# Reading a Binder's Interface, One Substitution at a Time

## How the starting design sits

The target is a YCII-related domain-containing protein from Deinococcus, and the binder is an 85-residue minibinder.

Target sequence: MSENLFVLIVKYIRPSAEVEARRVEHREWLDVYYRQGRFLVSGPQVPRDGGIILAKGGTKADWEKIAQEDPFVTSGVAVYEVIEFEPVKRHGSLNLPDVPAVQ

Starting binder sequence: SRLKFRVEDVRVSRDRRTGEPFLFFVLEEEGRRYLLGLLRGSEEERELFERVAEEVKRRAAEEGREFTVEELEEEAERILEELRR

Here is the predicted structure of the unmutated complex.
Amino acid sequence: MSENLFVLIVKYIRPSAEVEARRVEHREWLDVYYRQGRFLVSGPQVPRDGGIILAKGGTKADWEKIAQEDPFVTSGVAVYEVIEFEPVKRHGSLNLPDVPAVQ
Amino acid sequence: SRLKFRVEDVRVSRDRRTGEPFLFFVLEEEGRRYLLGLLRGSEEERELFERVAEEVKRRAAEEGREFTVEELEEEAERILEELRR
Repeated sequence: MSENLFVLIVKYIRPSAEVEARRVEHREWLDVYYRQGRFLVSGPQVPRDGGIILAKGGTKADWEKIAQEDPFVTSGVAVYEVIEFEPVKRHGSLNLPDVPAVQ
Repeated sequence: SRLKFRVEDVRVSRDRRTGEPFLFFVLEEEGRRYLLGLLRGSEEERELFERVAEEVKRRAAEEGREFTVEELEEEAERILEELRR
């Protein structure tokens, strides 16, 4: 049985200068969860209206708690949407061994 | 002027690095959940922020309407100023 995955959609709600002022702290926060294996990939949207984070494990409540720590949340420069999904298929190059790979 | 949200919850959380309190909102829009932090206080204002969170939550439930982020920020600021006095 594979863990569910989460898409965290970050939407900026303050001017870019305010968002940029928090970006180094935000990256440090991201690194904590990358090192735990909870974050898989992330980056700014195109166009740069926000960001996207692909995450694994836990519950929506866990992600609510984790989001409270993000400097983007604590400074009020972004809102997060949390989308949970059940992964059923992956490319073999992704290290998600409990998800069936297409050969 | 943009997205409007139903307020699902309002709590006090703390900035992990500074210990400073802020209001943490759980918002809903067409079945989607959104997370937002607003306002920041000093560490000494924790109890004040608990009272602000309770009052914002109570008024939002009473009004039974949706709010923009701007409206939530303005209401929370108003309540904070009222309670600081």

The binder's third strand lies along a target strand: its Leu35 shares a backbone hydrogen bond with the target's Tyr80, and Tyr34 and Leu36 rest on Val79. Leu35 also touches Glu64 and Ala67 on a target helix. Around this core sit charged pairs, binder residue first: Arg11 and Arg33 with Glu64, Arg16 with Glu69, Arg17 with Glu25, and Arg32 with Glu81. On the second strand, Phe22 covers the target's Thr74, while Phe24 covers Gln68 and Val73. Ser13 hydrogen-bonds to Gln68, and Arg40 to Thr74.

Nothing here was tested at the bench: the structures, and every effect on binding, are a model's predictions. Each step changes the template, meaning the best design so far, and a substitution is carried forward only if it is predicted to improve on that template.

## Around Thr74: strands one and two

Asp15, on the binder's first strand, only grazes the target's Thr74. With D15Y, a bulky aromatic ring replaces this small acid. Is tighter or looser binding predicted?

Looser, and by a wide margin, so Asp15 stays. The model cannot place Tyr15 reliably, so there are no contacts to explain the loss. Size may be part of it, since the ring is far larger than the side chain it replaces.

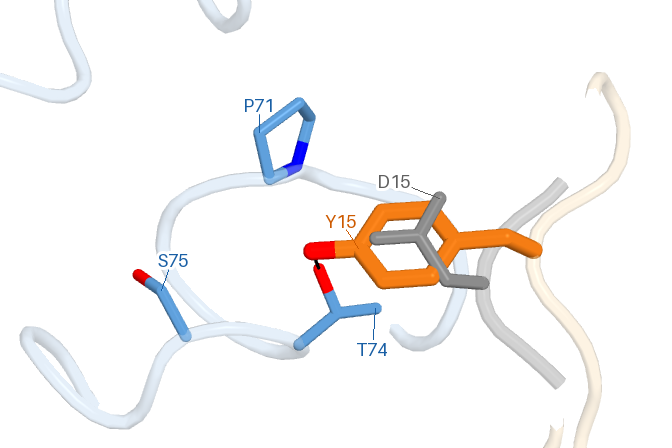
Close-up of D15Y beside the target's Pro71, Thr74 and Ser75, with the old side chain in gray, the new one in orange and the target's residues in blue. Only one of the repeated predictions is pictured each time, with dashes for its possible hydrogen bonds; the description keeps to bonds found in a majority of the models.

Phe22, on the second strand, lies against Thr74. F22Y keeps the ring and adds a hydroxyl. Is the binder predicted to improve?

It appears not; predicted binding worsens, and the template is unchanged. The new side chain has no dependable position in the model, so the contacts leave the reason open.

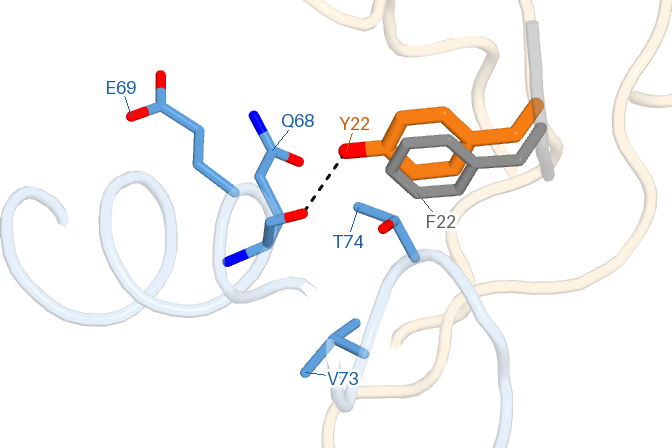
Close-up of F22Y with the target's Gln68, Glu69, Val73 and Thr74.

## The third strand and the loop beyond it

Tyr34 packs against the target's Val79 and Glu81. A colleague thinks the Y34I variant should bind more poorly than the template. Does the prediction agree?

No, predicted binding is comparable, and with nothing gained Tyr34 remains. Ile34 still meets Val79 and Glu81. Elsewhere Arg11 loses its salt bridge with Glu64 and Arg17 its packing on Glu25, yet the overall prediction hardly moves.

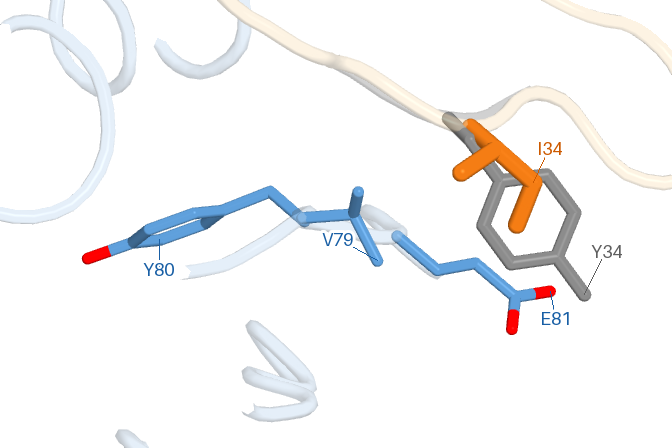
Close-up of Y34I with the target's Val79, Tyr80 and Glu81.

At the same position, Y34F keeps the aromatic ring and removes only the hydroxyl. Is the binder predicted to become stickier to the target?

Yes, stickier, and Phe34 joins the template. It touches the same two residues, Val79 and Glu81, so the contact list does not account for the gain. Arg33 even ends up near the like-charged Lys60 of the target. One inference is that the hydroxyl was doing little here, and a purely nonpolar ring suits the spot better.

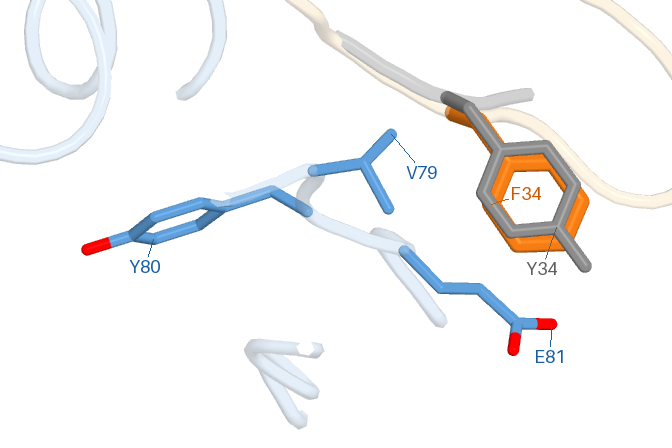
Close-up of Y34F with the target's Val79, Tyr80 and Glu81.

Arg40, in the loop after the third strand, hydrogen-bonds to the backbone of Thr74, though it also sits near another positive charge, the target's Arg22. Does R40Y cost anything in predicted binding?

Yes, a great deal, and Arg40 is kept. Tyr40 has no position the model can commit to. The likely loss is the arginine's hydrogen bond, which seems to matter more than relief from the neighboring charge.

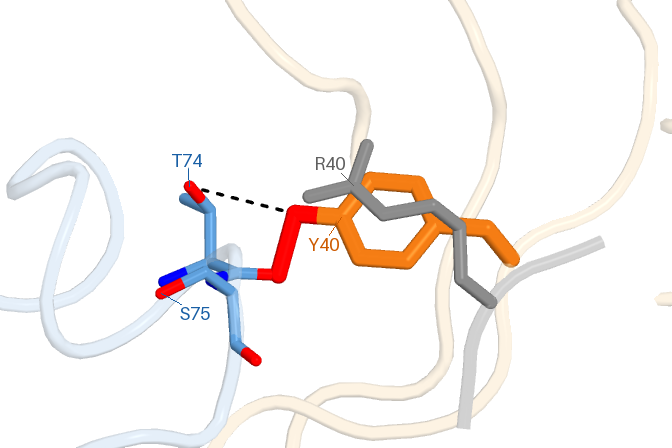
Close-up of R40Y with the target's Thr74 and Ser75.

## The aromatic side chains at 24 and 34

Phe24, on the second strand, packs on the target's Glu64, Gln68 and Val73. If the binder carried F24I, a branched aliphatic in place of the ring, would its predicted binding get stronger?

No, it would weaken severely, so Phe24 stays. Ile24 reaches only Gln68. Arg11 also loses its salt bridge with Glu64, Ser13 its hydrogen bond to Gln68, and Arg16 its packing on Glu69; a new backbone hydrogen bond from Gly37 to Val73 does not make up for this. The smaller side chain probably covers too little of the surface.

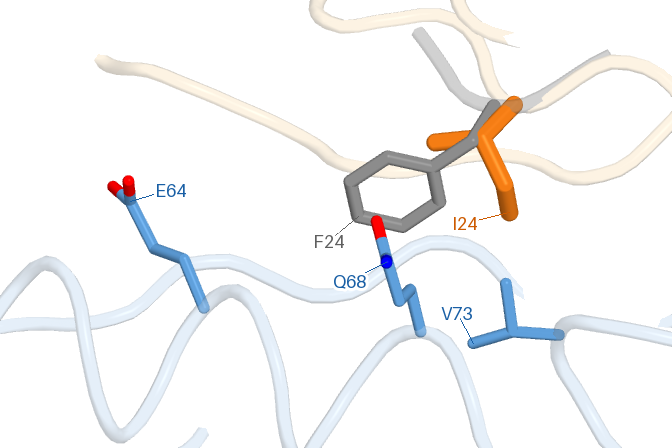
Close-up of F24I with the target's Glu64, Gln68 and Val73.

Phe34, now part of the template, packs on Val79 and Glu81. F34V trades it for a much smaller side chain. Is tighter or looser binding predicted?

Looser, by a wide margin, and Phe34 is retained. Val34 keeps Val79 but loses Glu81. Arg33 gives up its backbone hydrogen bond with Val82, and Arg11 its salt bridge with Glu64, while new packing by Leu3, Arg33 and Leu35 does not compensate. Valine is probably too small to fill the space the ring occupies.

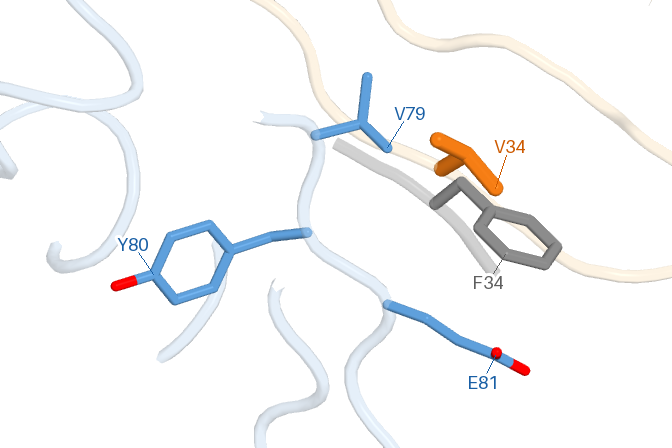
Close-up of F34V with the target's Val79, Tyr80 and Glu81.

Back at position 24, F24L offers a more flexible aliphatic side chain where the ring meets Glu64, Gln68 and Val73. Is this binder predicted to be improved?

It appears not; predicted binding worsens, and the template holds. Leu24, too, keeps only Gln68. The Arg11 salt bridge with Glu64 and the Arg33 backbone hydrogen bond with Val82 disappear, though Leu36 newly packs on the target's Ile13 and Gly76. As with isoleucine, the missing breadth of the ring is the likely problem.

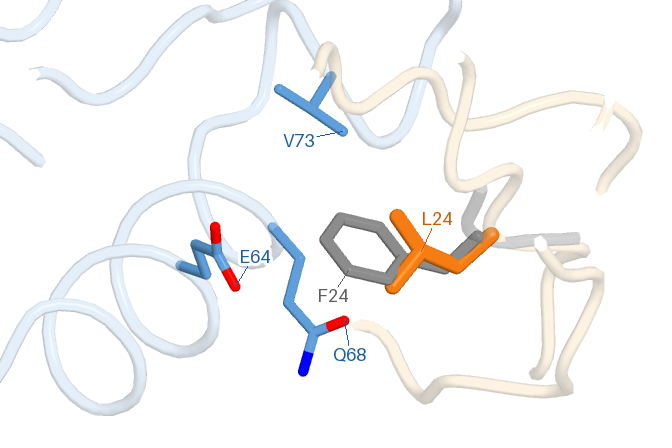
Close-up of F24L with the target's Glu64, Gln68 and Val73.

## The center of strand three

Leu35 packs on the target's Glu64 and Val82 and shares a backbone hydrogen bond with Tyr80. L35Y puts a larger, aromatic side chain there. A colleague suspects that it binds more poorly than the template. Is that what the model predicts?

No, it predicts stronger binding, and Tyr35 is carried forward. The backbone hydrogen bond survives, and the side chain now packs on Trp63, Glu64, Ala67, Tyr80 and Val82. Arg33 loses its salt bridge with Glu64, a cost the broader contact seems to outweigh.

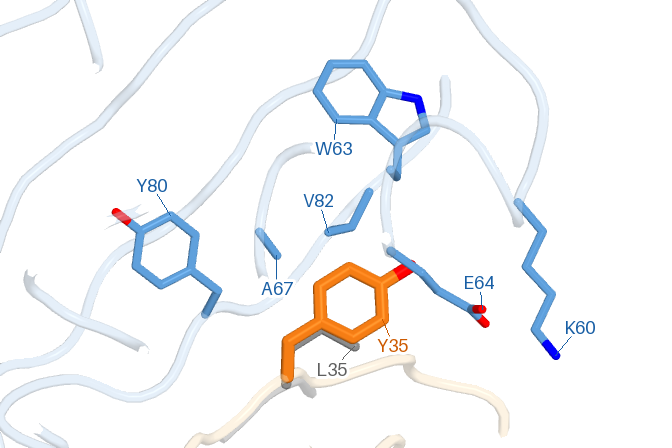
Close-up of L35Y with the target's Lys60, Trp63, Glu64, Ala67, Tyr80 and Val82.

## Phe22 and the loop at 16

F22Y returns, this time on a template that carries Phe34 and Tyr35. Phe22 still packs on Thr74. Does the added hydroxyl make the binder stickier, by prediction?

No, much less sticky, so Phe22 remains. This time Tyr22 is placed: it keeps Thr74 and hydrogen-bonds to the backbone of Gln68. But the salt bridges from Glu8 to Lys60 and from Arg11 to Glu64 vanish, as does Ser13's packing on Gln68. One new hydrogen bond apparently does not repay those losses.

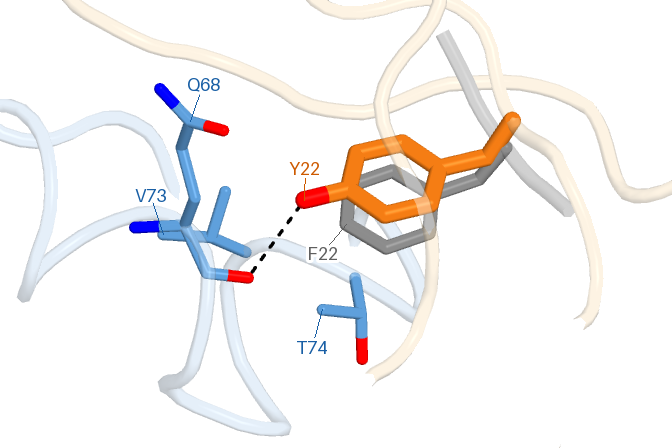
Close-up of F22Y on the newer template with the target's Gln68, Val73 and Thr74.

Arg16, in the loop after the first strand, packs on and forms a salt bridge with the target's Glu69, but lies close to the positive Lys65. Does R16P cost anything in predicted binding?

No, it gains, and Pro16 enters the template. Proline still packs on Glu69, though the salt bridge is gone. Next to it, Asp15 now packs on and hydrogen-bonds to Thr74, and Arg17 forms a salt bridge with Glu28. Removing the repulsion from Lys65 may also help.

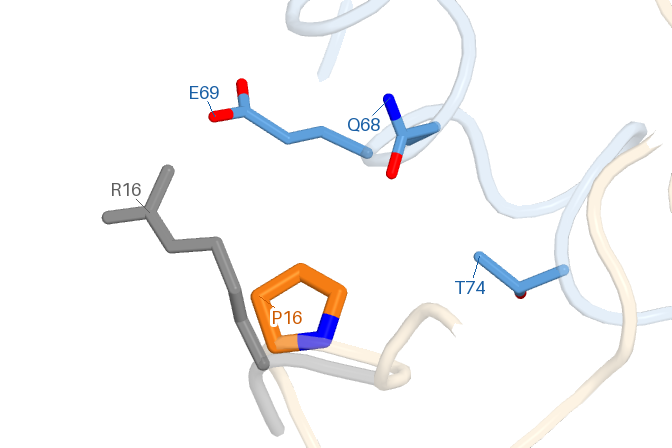
Close-up of R16P with the target's Gln68, Glu69 and Thr74.

Asp15 now has a real contact to lose: its packing on, and hydrogen bond to, Thr74. If the binder carried D15P, would its predicted binding get stronger?

No, it would weaken, and Asp15 stays. Pro15 still packs on Thr74 but cannot replace the side chain's hydrogen bond, the likeliest reason for the drop. Arg17 also loses its packing on Glu25.

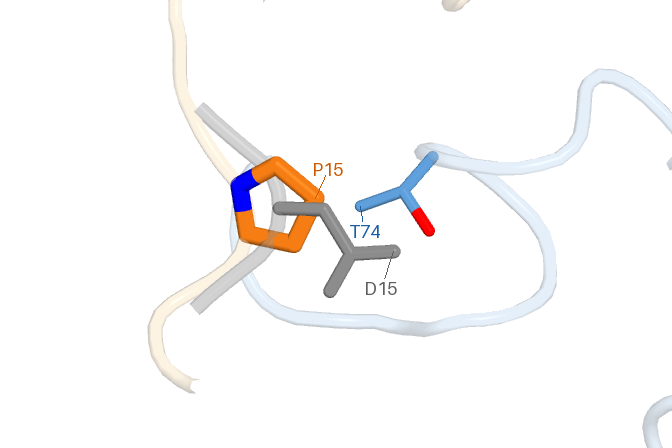
Close-up of D15P with the target's Thr74.

Phe22 now packs on both Gln68 and Thr74. F22I removes the ring but stays nonpolar. Is tighter or looser binding predicted?

Looser, by a wide margin, and the template is unchanged. The model gives Ile22 no reliable position, so the contacts cannot say why. The result does suggest that being nonpolar is not enough here.

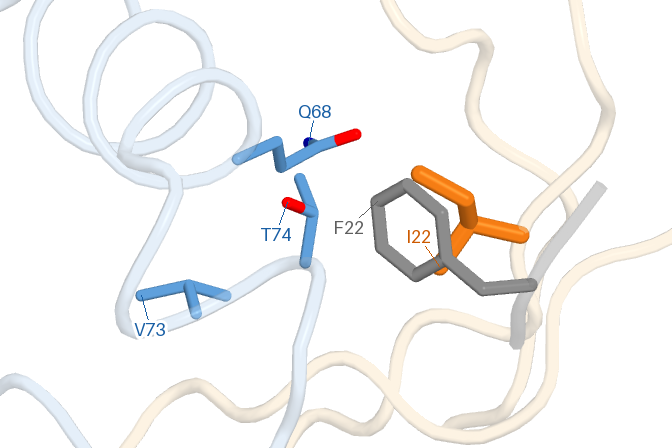
Close-up of F22I with the target's Gln68, Val73 and Thr74.

F22W goes the other way, replacing the ring over Gln68 and Thr74 with a larger one. Is the binder predicted to improve?

It appears not; predicted binding worsens sharply, and Phe22 is kept. Trp22 cannot be placed with confidence either. Its extra bulk may simply not fit, though no contacts are available to confirm that.

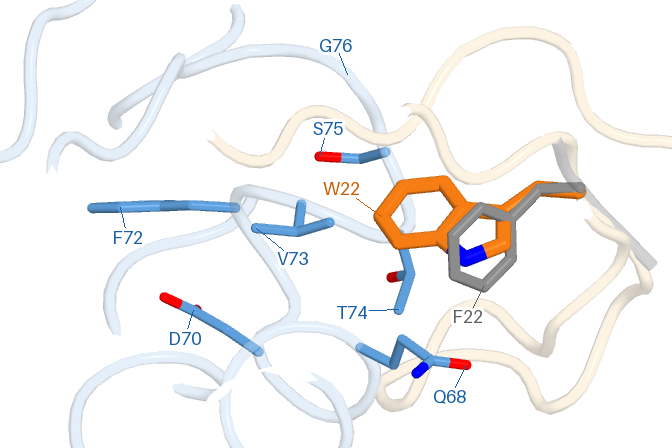
Close-up of F22W, with the variant laid onto the earlier design's pose, and the target's Gln68, Asp70, Phe72, Val73, Thr74, Ser75 and Gly76.

## Charge on strand three, and Phe22 again

Arg32 packs on the target's Glu81 and forms a salt bridge with it. R32K preserves the positive charge. A colleague expects the variant to bind more poorly than the template. Does the model agree?

Yes, your colleague's view matches the prediction, and Arg32 stays. Lys32 merely brushes Glu81, and the salt bridge is gone. Charge alone does not seem to suffice; arginine's larger, differently shaped head group probably holds the acid better.

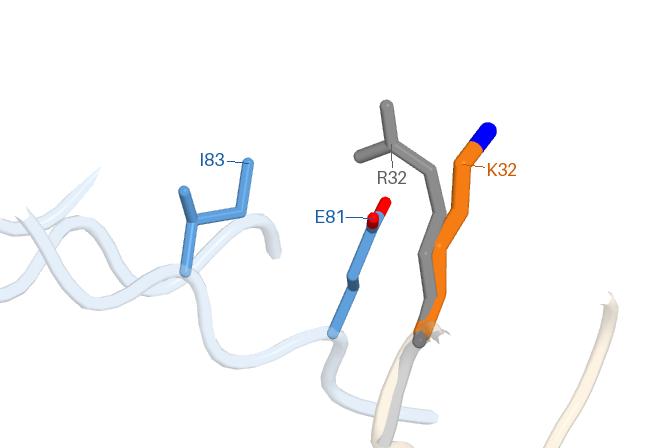
Close-up of R32K with the target's Glu81 and Ile83.

F22T replaces the ring that covers Gln68 and Thr74 with a small, partly polar side chain. Does this make the binder stickier, by prediction?

No, far less sticky, and the template stands. Thr22 makes no lasting contact with the target. Asp15 loses both its contacts with Thr74, and Arg17 its packing on Glu25, while a backbone hydrogen bond from Gly37 to Val73 is little consolation. Threonine is probably too small to cover this patch.

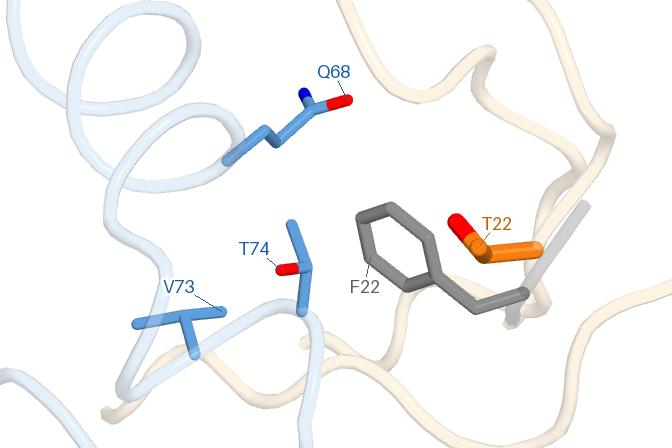
Close-up of F22T with the target's Gln68, Val73 and Thr74.

## The design that results

The best design carries Y34F/L35Y/R16P and is predicted to bind far better than the starting one.

Final binder sequence: SRLKFRVEDVRVSRDPRTGEPFLFFVLEEEGRRFYLGLLRGSEEERELFERVAEEVKRRAAEEGREFTVEELEEEAERILEELRR

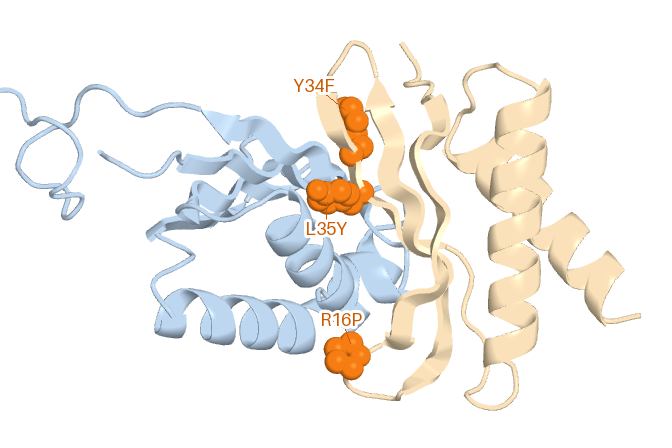
The whole final complex, with the target in pale blue, the binder in pale orange and the side chains that differ from the start as orange spheres.

## What this target wants from a binder

The predictions favor a third strand that runs along the target's Val79 to Val82 and presents aromatic side chains. At position 34, phenylalanine does best: tyrosine and isoleucine rank below it, and valine far below. At 35, tyrosine is preferred to leucine, the only alternative tried, and spans Trp63, Ala67 and Tyr80.

On the second strand, phenylalanine is favored at both 22 and 24. At 22, tyrosine, isoleucine, tryptophan and threonine all lose, so neither a ring nor a nonpolar character is enough by itself. At 24, leucine and isoleucine both give up contact with Glu64 and Val73.

Polar positions look just as particular. Asp15 suits Thr74 better than tyrosine or proline, Arg32 suits Glu81 better than lysine, and Arg40 is strongly preferred to tyrosine beside Thr74. At 16, proline outranks arginine, perhaps because a positive charge there sits near Lys65. Arg11's salt bridge with Glu64 disappears in several weaker variants, but also in one that holds even, and Arg11 itself was never changed, so its importance remains a guess.

What to avoid, then, is shrinking the aromatic side chains, adding a hydroxyl at 22, or assuming that a matching charge is a matching contact. Whether any of these designs truly binds remains unknown.